User: I have a minibinder designed against a thioesterase-like protein from Alphaproteobacteria. How does it sit?

Target: MFTEAPLDCGRATVLPEWVDYNGHMNVGYYVLAIDQALDRSFDRFDCGKSYVERTNRSFFVLETHVRYLREVTVGAPLAFSFQLIGHDAKRLHYFIEMRHAEEGFLSATSEQIALHVDLGTRRTEVMPDHLQALFADMAAAHAALPAPEGLGRVMGLGRKS

Starting design: GRILLSISKDKTIEEIYEELKEYFGVDDDEEVEEVIKEKYPFFEEALDFYEDENGEKFFSFYFYDMPIGDKKLIEAFVEIGKFIR

Predicted complex (target, then binder):
Amino acid sequence: MFTEAPLDCGRATVLPEWVDYNGHMNVGYYVLAIDQALDRSFDRFDCGKSYVERTNRSFFVLETHVRYLREVTVGAPLAFSFQLIGHDAKRLHYFIEMRHAEEGFLSATSEQIALHVDLGTRRTEVMPDHLQALFADMAAAHAALPAPEGLGRVMGLGRKS
Amino acid sequence: GRILLSISKDKTIEEIYEELKEYFGVDDDEEVEEVIKEKYPFFEEALDFYEDENGEKFFSFYFYDMPIGDKKLIEAFVEIGKFIR
């Protein structure tokens, strides 16, 4: 199940409320659509909503790097994929791609680092053994994939601290 | 948490600030940032820039502990997103 490489994170359709007056999808809704695909994947990994309710632990995104590459319009069918790049006892590093499902072009990417957190103490915490094993297997299966374009770019600032 | 949102290659940082000043009805860039932080108090810094080694520009946002898909956080990205594409 999690040895599919990359993982299929399902489909969506660009909604009328996601587009501006020019019919182009708003950047904020790119973030939302990708997060909804991620939520579906985390549910499959047993680290989504039921995991939160059962354990009071969750994954918080430390850093997200979203690239808008090519616009989509209302009614566009979207396909999402997930590639696990790396993991340790507390963290996940993964790359999500959003494509136009029929035309095949890459519309947006999101590279994320997430951290396992105890919601009660608000402190980081080692993942339970079954999740560490799951992500180890996934990482092994995904290692055969080529590195996604733009992965892990070093960025410099004119004005960033 | 931190998020970097890519900026349209057709826009300059100066143009984005001019549009935001007009939108919020303020006179300078610092006032834009103050209005955003007042409206969305979960931002540590409302607007910042990041340029990668290839010259691609991003708006960078730092926000206090909240899920990336939080409704209020997405609302902020939608509002500001009107001006960065």

Advisor: Every structure and outcome here is a prediction, with no binding measured. The binder's first strand pairs with the target strand running from Leu62 to Tyr68. Binder Ile3 and Leu5 lie against target Val66, reaching Val31 and Val27 respectively. The binder's third helix covers the target's Asn26 to Leu32 stretch, and salt bridges reach target Glu63, Arg67, Glu71, Arg122 and Arg153.

User: What does the binder replacement N54F do?

Advisor: It is predicted to be neutral and is not kept. In this binder loop, Asn54 only grazes target Arg153. Phenylalanine rests against the arginine, as aromatic rings often do, without a clear benefit.

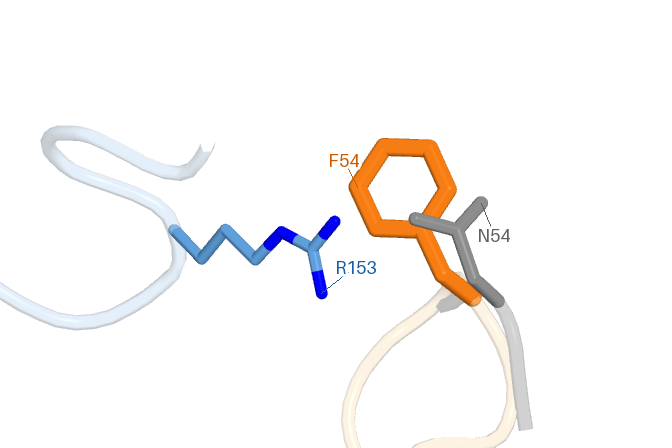
N54F near target Arg153, with the old side chain gray, the new one orange and target residues blue. Throughout, dashed lines are the polar contacts of just the one model drawn; the text counts only contacts that most of the models share.

User: And R85M, at the binder's C-terminus?

Advisor: The candidate scores level with the start, which stays. Methionine gives up the salt bridge to target Glu71 and a hydrogen bond to the Met25 backbone, but still touches Val27 and Tyr68 and adds Asn26. Those polar links seem dispensable.

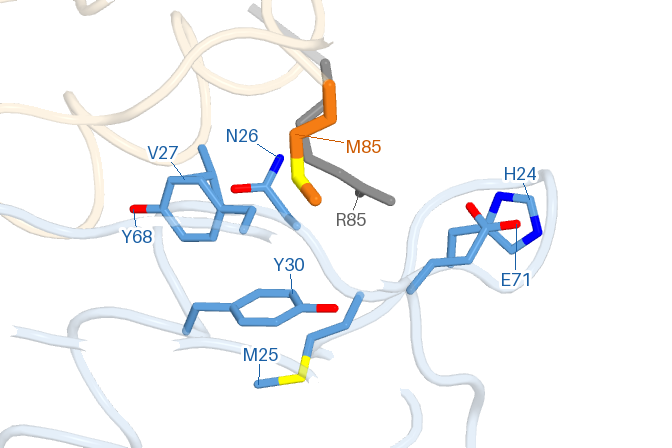
R85M with target Met25, Val27, Tyr68 and Glu71.

User: What about D48S, N54D and F77H together?

Advisor: The modelled interface deteriorates sharply. Binder residue 48 loses its faint contacts, Asp54 gains a salt bridge to target Arg153, and His77, in the third helix, lacks phenylalanine's contact with target Val31. Losing that nonpolar cover may matter, but no replacement is isolated.

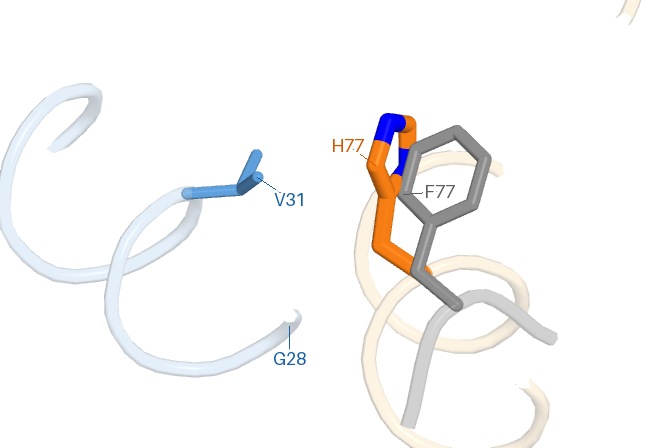
F77H with target Gly28 and Val31.

User: What if R85E reverses the terminal charge?

Advisor: The computed effect is negligible, so arginine remains. Glutamate loses the bridge to target Glu71 and approaches the like-charged Asp20, yet touches Val27 and hydrogen-bonds to its backbone. The position appears tolerant.

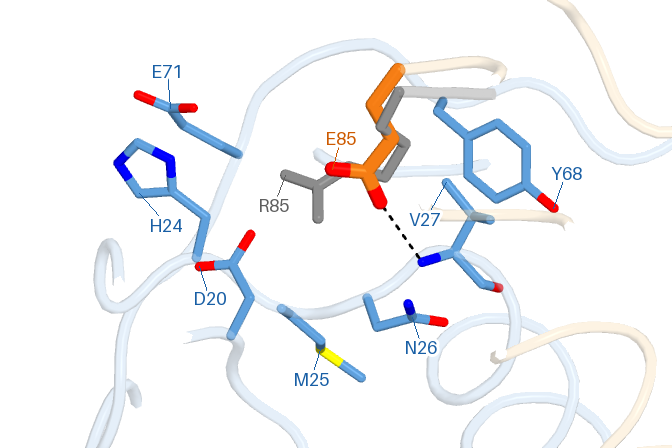
R85E with target Asp20, Val27 and Glu71.

User: How does a candidate with L4F, S6Q and N54F fare?

Advisor: It scores above the start and becomes the best design so far. On the binder's first strand, both new residues keep their backbone hydrogen bonds. Phe4 touches target Glu63, His65 and Arg159, where leucine touched His65 and Met155. Gln6, longer than serine, lies along target Arg67 and Tyr68. Phe54 meets target Arg153, while binder Arg2 loses its bridge to Glu63. Since N54F alone was neutral, the added strand packing is the likelier cause.

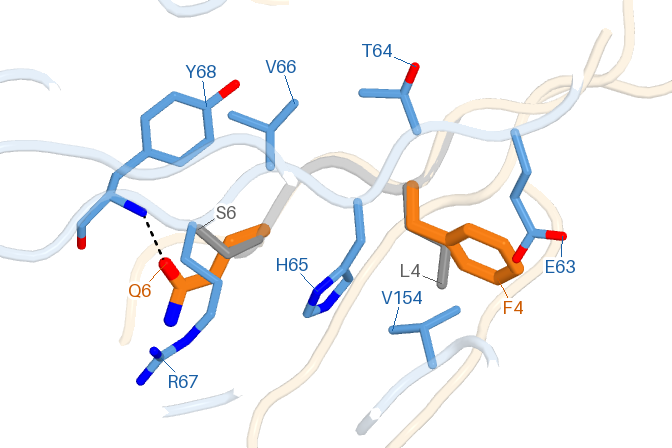
L4F and S6Q along target Glu63 to Tyr68.

User: What does F63Y do in the binder's third strand?

Advisor: It is predicted to improve binding and is carried forward. Phe63 has no persistent target contact, and tyrosine, with its added hydroxyl, merely brushes target Val61. Binder Tyr50 also leaves target Arg159. These contacts do not explain the gain.

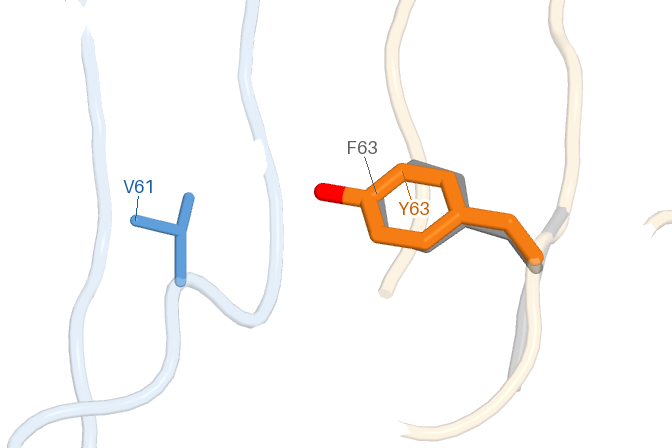
F63Y near target Val61.

User: And A46W with V78T?

Advisor: The pair is computed to be unfavorable. Binder residue 46, in the second strand, makes no steady target contact either way. In the third helix, Thr78 retains target Asn26 and Tyr29 but loses Gly28. A polar hydroxyl may suit that patch poorly, or tryptophan may strain the binder's fold.

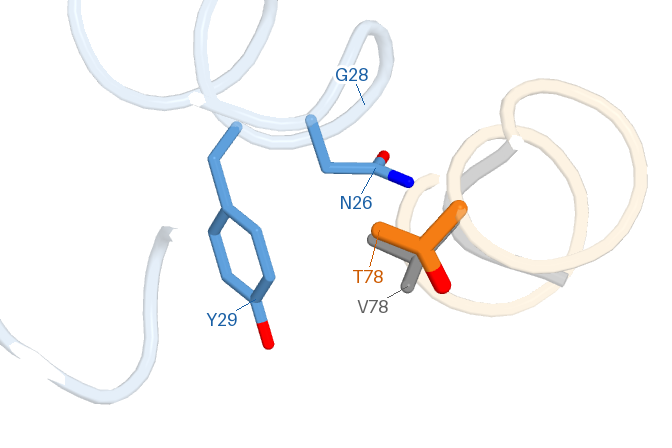
V78T with target Asn26, Gly28 and Tyr29.

User: What happens with G81W, also in that helix?

Advisor: This candidate scores far below the best design so far and has no reliable placement. Binder Gly81 skims target Asn26 and Val27, so there is probably no room for a large ring.

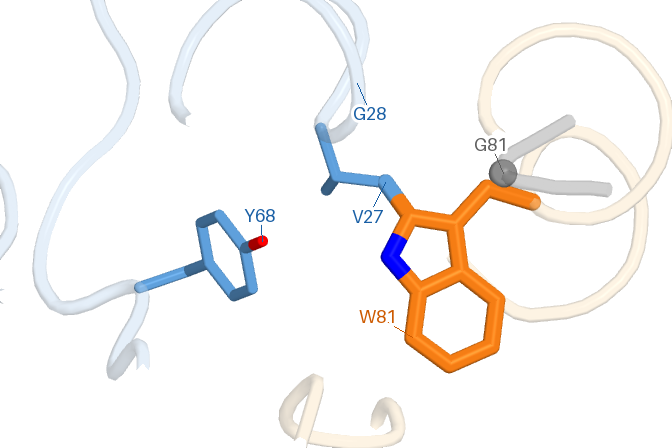
G81W with target Val27, Gly28 and Tyr68.

User: How about F4L, D52E and E56V?

Advisor: Together they are predicted to impair binding severely, leaving the pose uncertain. Beforehand, binder Phe4 lies on target Glu63 and His65, Asp52 pairs with Arg153, and Glu56 with both Arg67 and Arg153. Valine cannot form salt bridges, a plausible cost, though the blame cannot be divided.

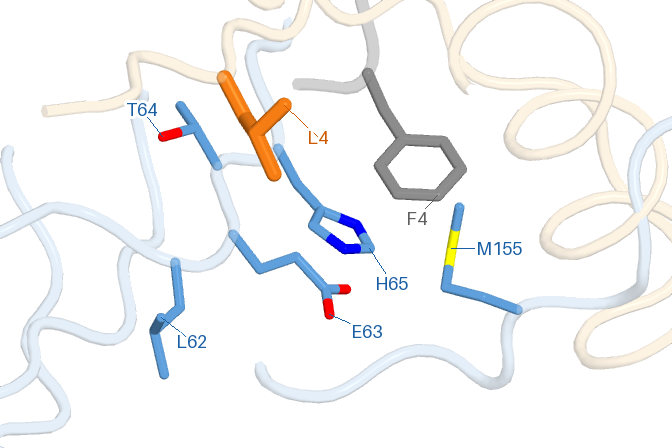
F4L near target Glu63 and His65, with the variant laid onto the earlier pose.

User: And F49R, in the binder's second strand?

Advisor: It is predicted to be strongly deleterious, and no dependable complex emerges. Phe49 has no regular target contact, so the interface offers no explanation. A charge here might disrupt the binder's own packing.

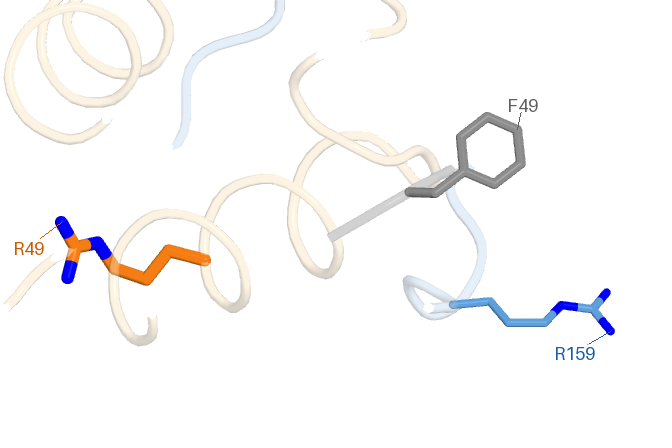
F49R near target Arg159, with the variant superimposed on the earlier pose.

User: What does L5Q do in the pairing strand?

Advisor: The modelled interface deteriorates drastically, with no trustworthy pose. Binder Leu5 sits against target Val27 and Val66, whose side chains offer a polar amide no hydrogen-bond partner.

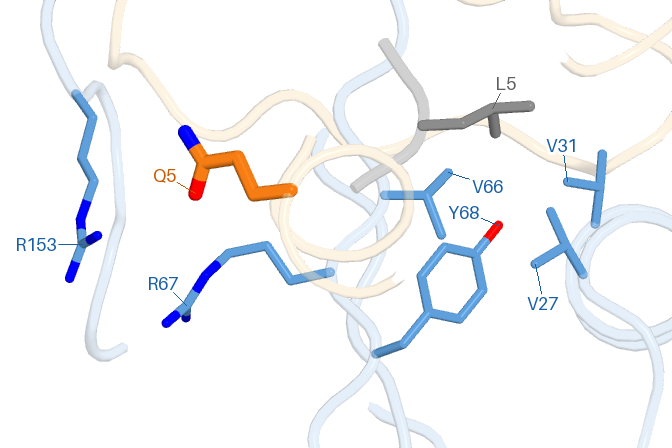
L5Q near target Val27 and Val66, with the variant overlaid on the earlier pose.

User: What about F54N with I74A?

Advisor: That combination scores far below the best design so far. Binder Asn54 lets go of target Arg153, and the bridges from binder Asp52 and Glu56 to that arginine vanish. Ala74 still touches target Val31 and Leu32, but with much less nonpolar surface than isoleucine. Since position 54 made little difference earlier, I74A is the stronger suspect, though unproven.

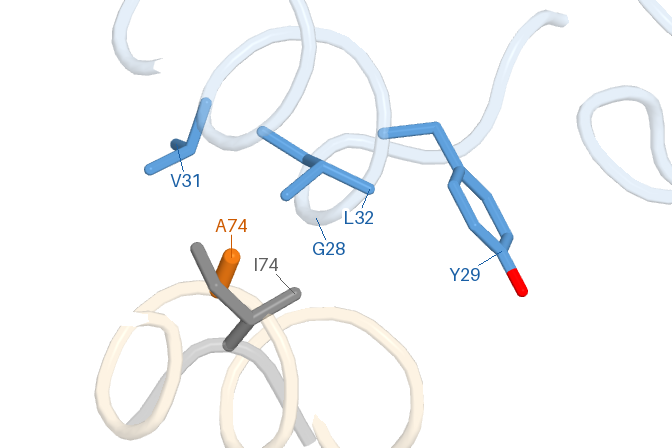
I74A with target Val31 and Leu32.

User: And Q6W with I74W?

Advisor: These are computed to be highly unfavorable, and the binder cannot be placed with confidence. Gln6 had lain along target Arg67 and Tyr68, and Ile74 against Val31 and Leu32. Either tryptophan could be too bulky.

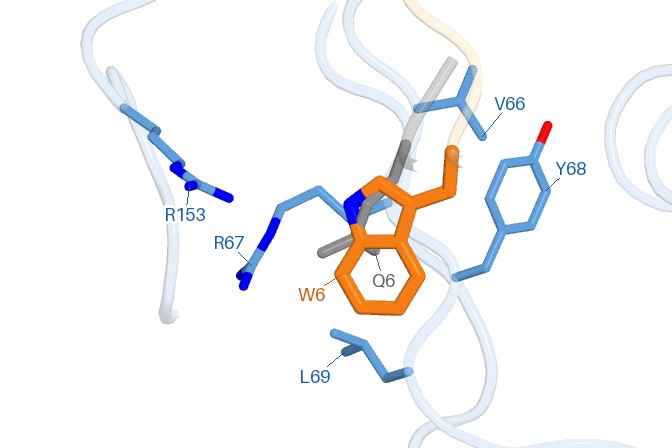
Q6W with target Val66, Arg67 and Tyr68.

User: How does L5F compare?

Advisor: It is predicted to impair binding. Binder Phe5 keeps target Val27 but trades Val66 for Val31, and binder Asp52 loses its bridge to Arg153. Being hydrophobic is apparently not enough here.

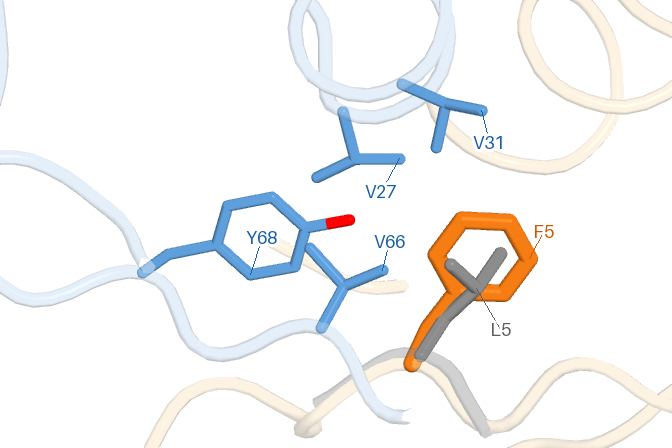
L5F with target Val27, Val31 and Val66.

User: And L5W?

Advisor: The candidate scores far below the leucine version. Tryptophan touches the same target Val27 and Val66, so the contacts alone do not account for the drop. Alongside glutamine and phenylalanine, it suggests a site that suits a moderately sized aliphatic side chain.

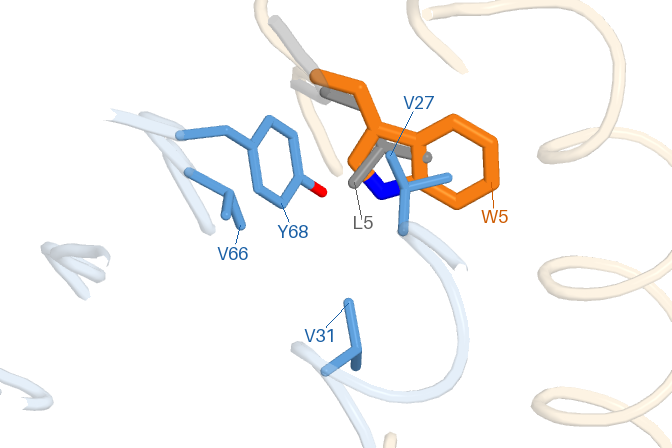
L5W with target Val27, Val66 and Tyr68.

User: What about F4Y, Y17D and E56R?

Advisor: The set is predicted to be neutral and is not adopted. Binder Tyr4 preserves phenylalanine's contacts, and residue 17, in the first helix, stays off the interface. Arg56 forfeits the bridges to target Arg67 and Arg153 and sits by the like-charged Arg67, but hydrogen-bonds to the Gly150 backbone. Those bridges therefore seem replaceable, which weakens the case against E56V.

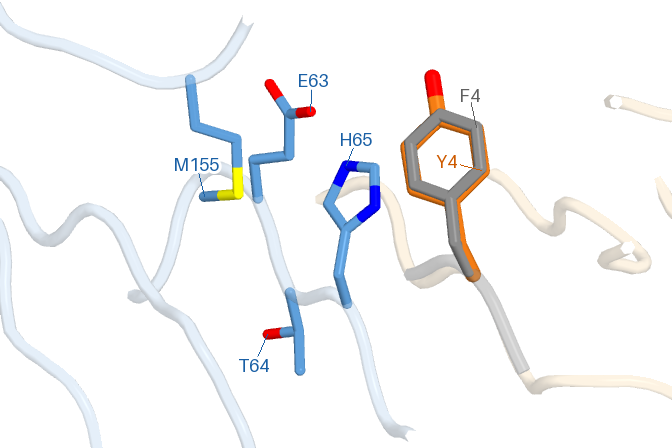
F4Y with target Glu63, Thr64 and His65.

User: What does I3K do in the first strand?

Advisor: It is computed to be very unfavorable, with no credible pose. Binder Ile3 nestles against target Val31, Thr64 and Val66, where lysine would probably bury a charge without a partner.

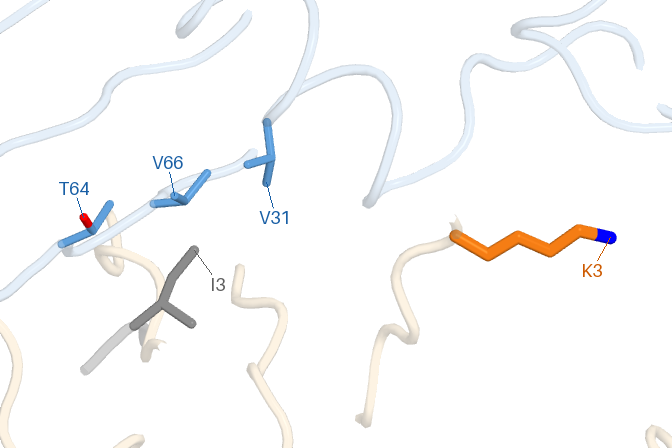
I3K near target Val31, Thr64 and Val66, with the variant laid over the earlier pose.

User: And E33V with F58Y?

Advisor: The modelled interface improves, and both are kept. Binder residue 33, in the second helix, has no lasting target contact before or after. In the third strand, Phe58 rests on target Arg67, whereas tyrosine only skims Val66, Arg67 and Arg153. Binder Phe4 gains target Val154, and Leu5 loses Val27. The contacts give no clear reason, and neither replacement can be credited alone.

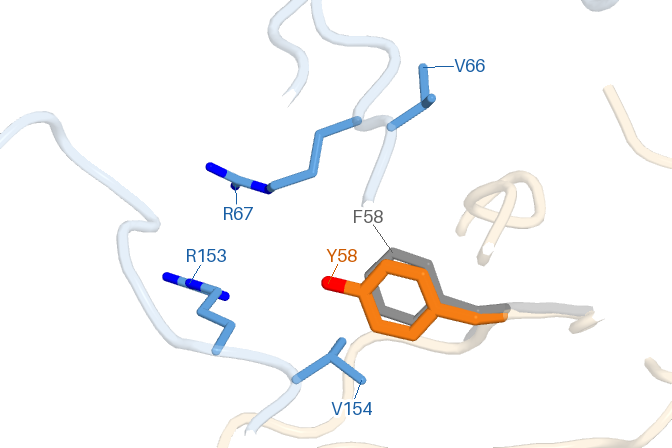
F58Y with target Val66, Arg67 and Arg153.

User: Which design is best overall?

Advisor: That last candidate, carrying L4F, S6Q, E33V, N54F, F58Y and F63Y. It scores far above the start, with a confidently predicted interface.

Final design: GRIFLQISKDKTIEEIYEELKEYFGVDDDEEVVEVIKEKYPFFEEALDFYEDEFGEKYFSFYYYDMPIGDKKLIEAFVEIGKFIR

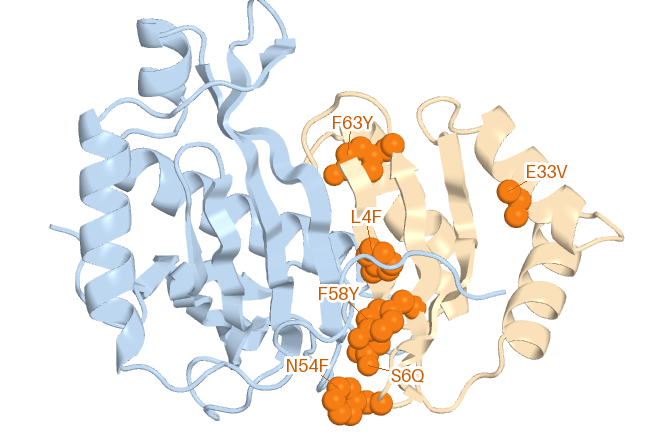
The final complex, with the target pale blue, the binder pale orange and side chains that differ from the start as orange spheres.

User: So what does this target want from a binder?

Advisor: The predictions favor a strand whose backbone pairs with target Leu62, Thr64 and Val66. On that strand, they favor isoleucine at binder position 3 and leucine at 5, facing the nonpolar surface around target Val66. An aromatic ring at 4, over target His65, and glutamine at 6, along Arg67 and Tyr68, are favored as part of a combination.

In the binder's third helix, they favor keeping Ile74, Phe77 and Val78 toward the target's Asn26 to Leu32 stretch, though those were only changed in groups, and leaving Gly81 small. Tyr63 is favored, as is Tyr58 together with Val33, for unclear reasons. Binder Asp52, Phe54 and Glu56 meet target Arg153, but individual salt bridges at the rim seem less decisive, and position 85 tolerates either charge or none.

The predictions disfavor lysine at binder position 3, polar or aromatic side chains at 5, bulk at 81, and arginine in place of Phe49, even though that residue makes no steady contact with the target.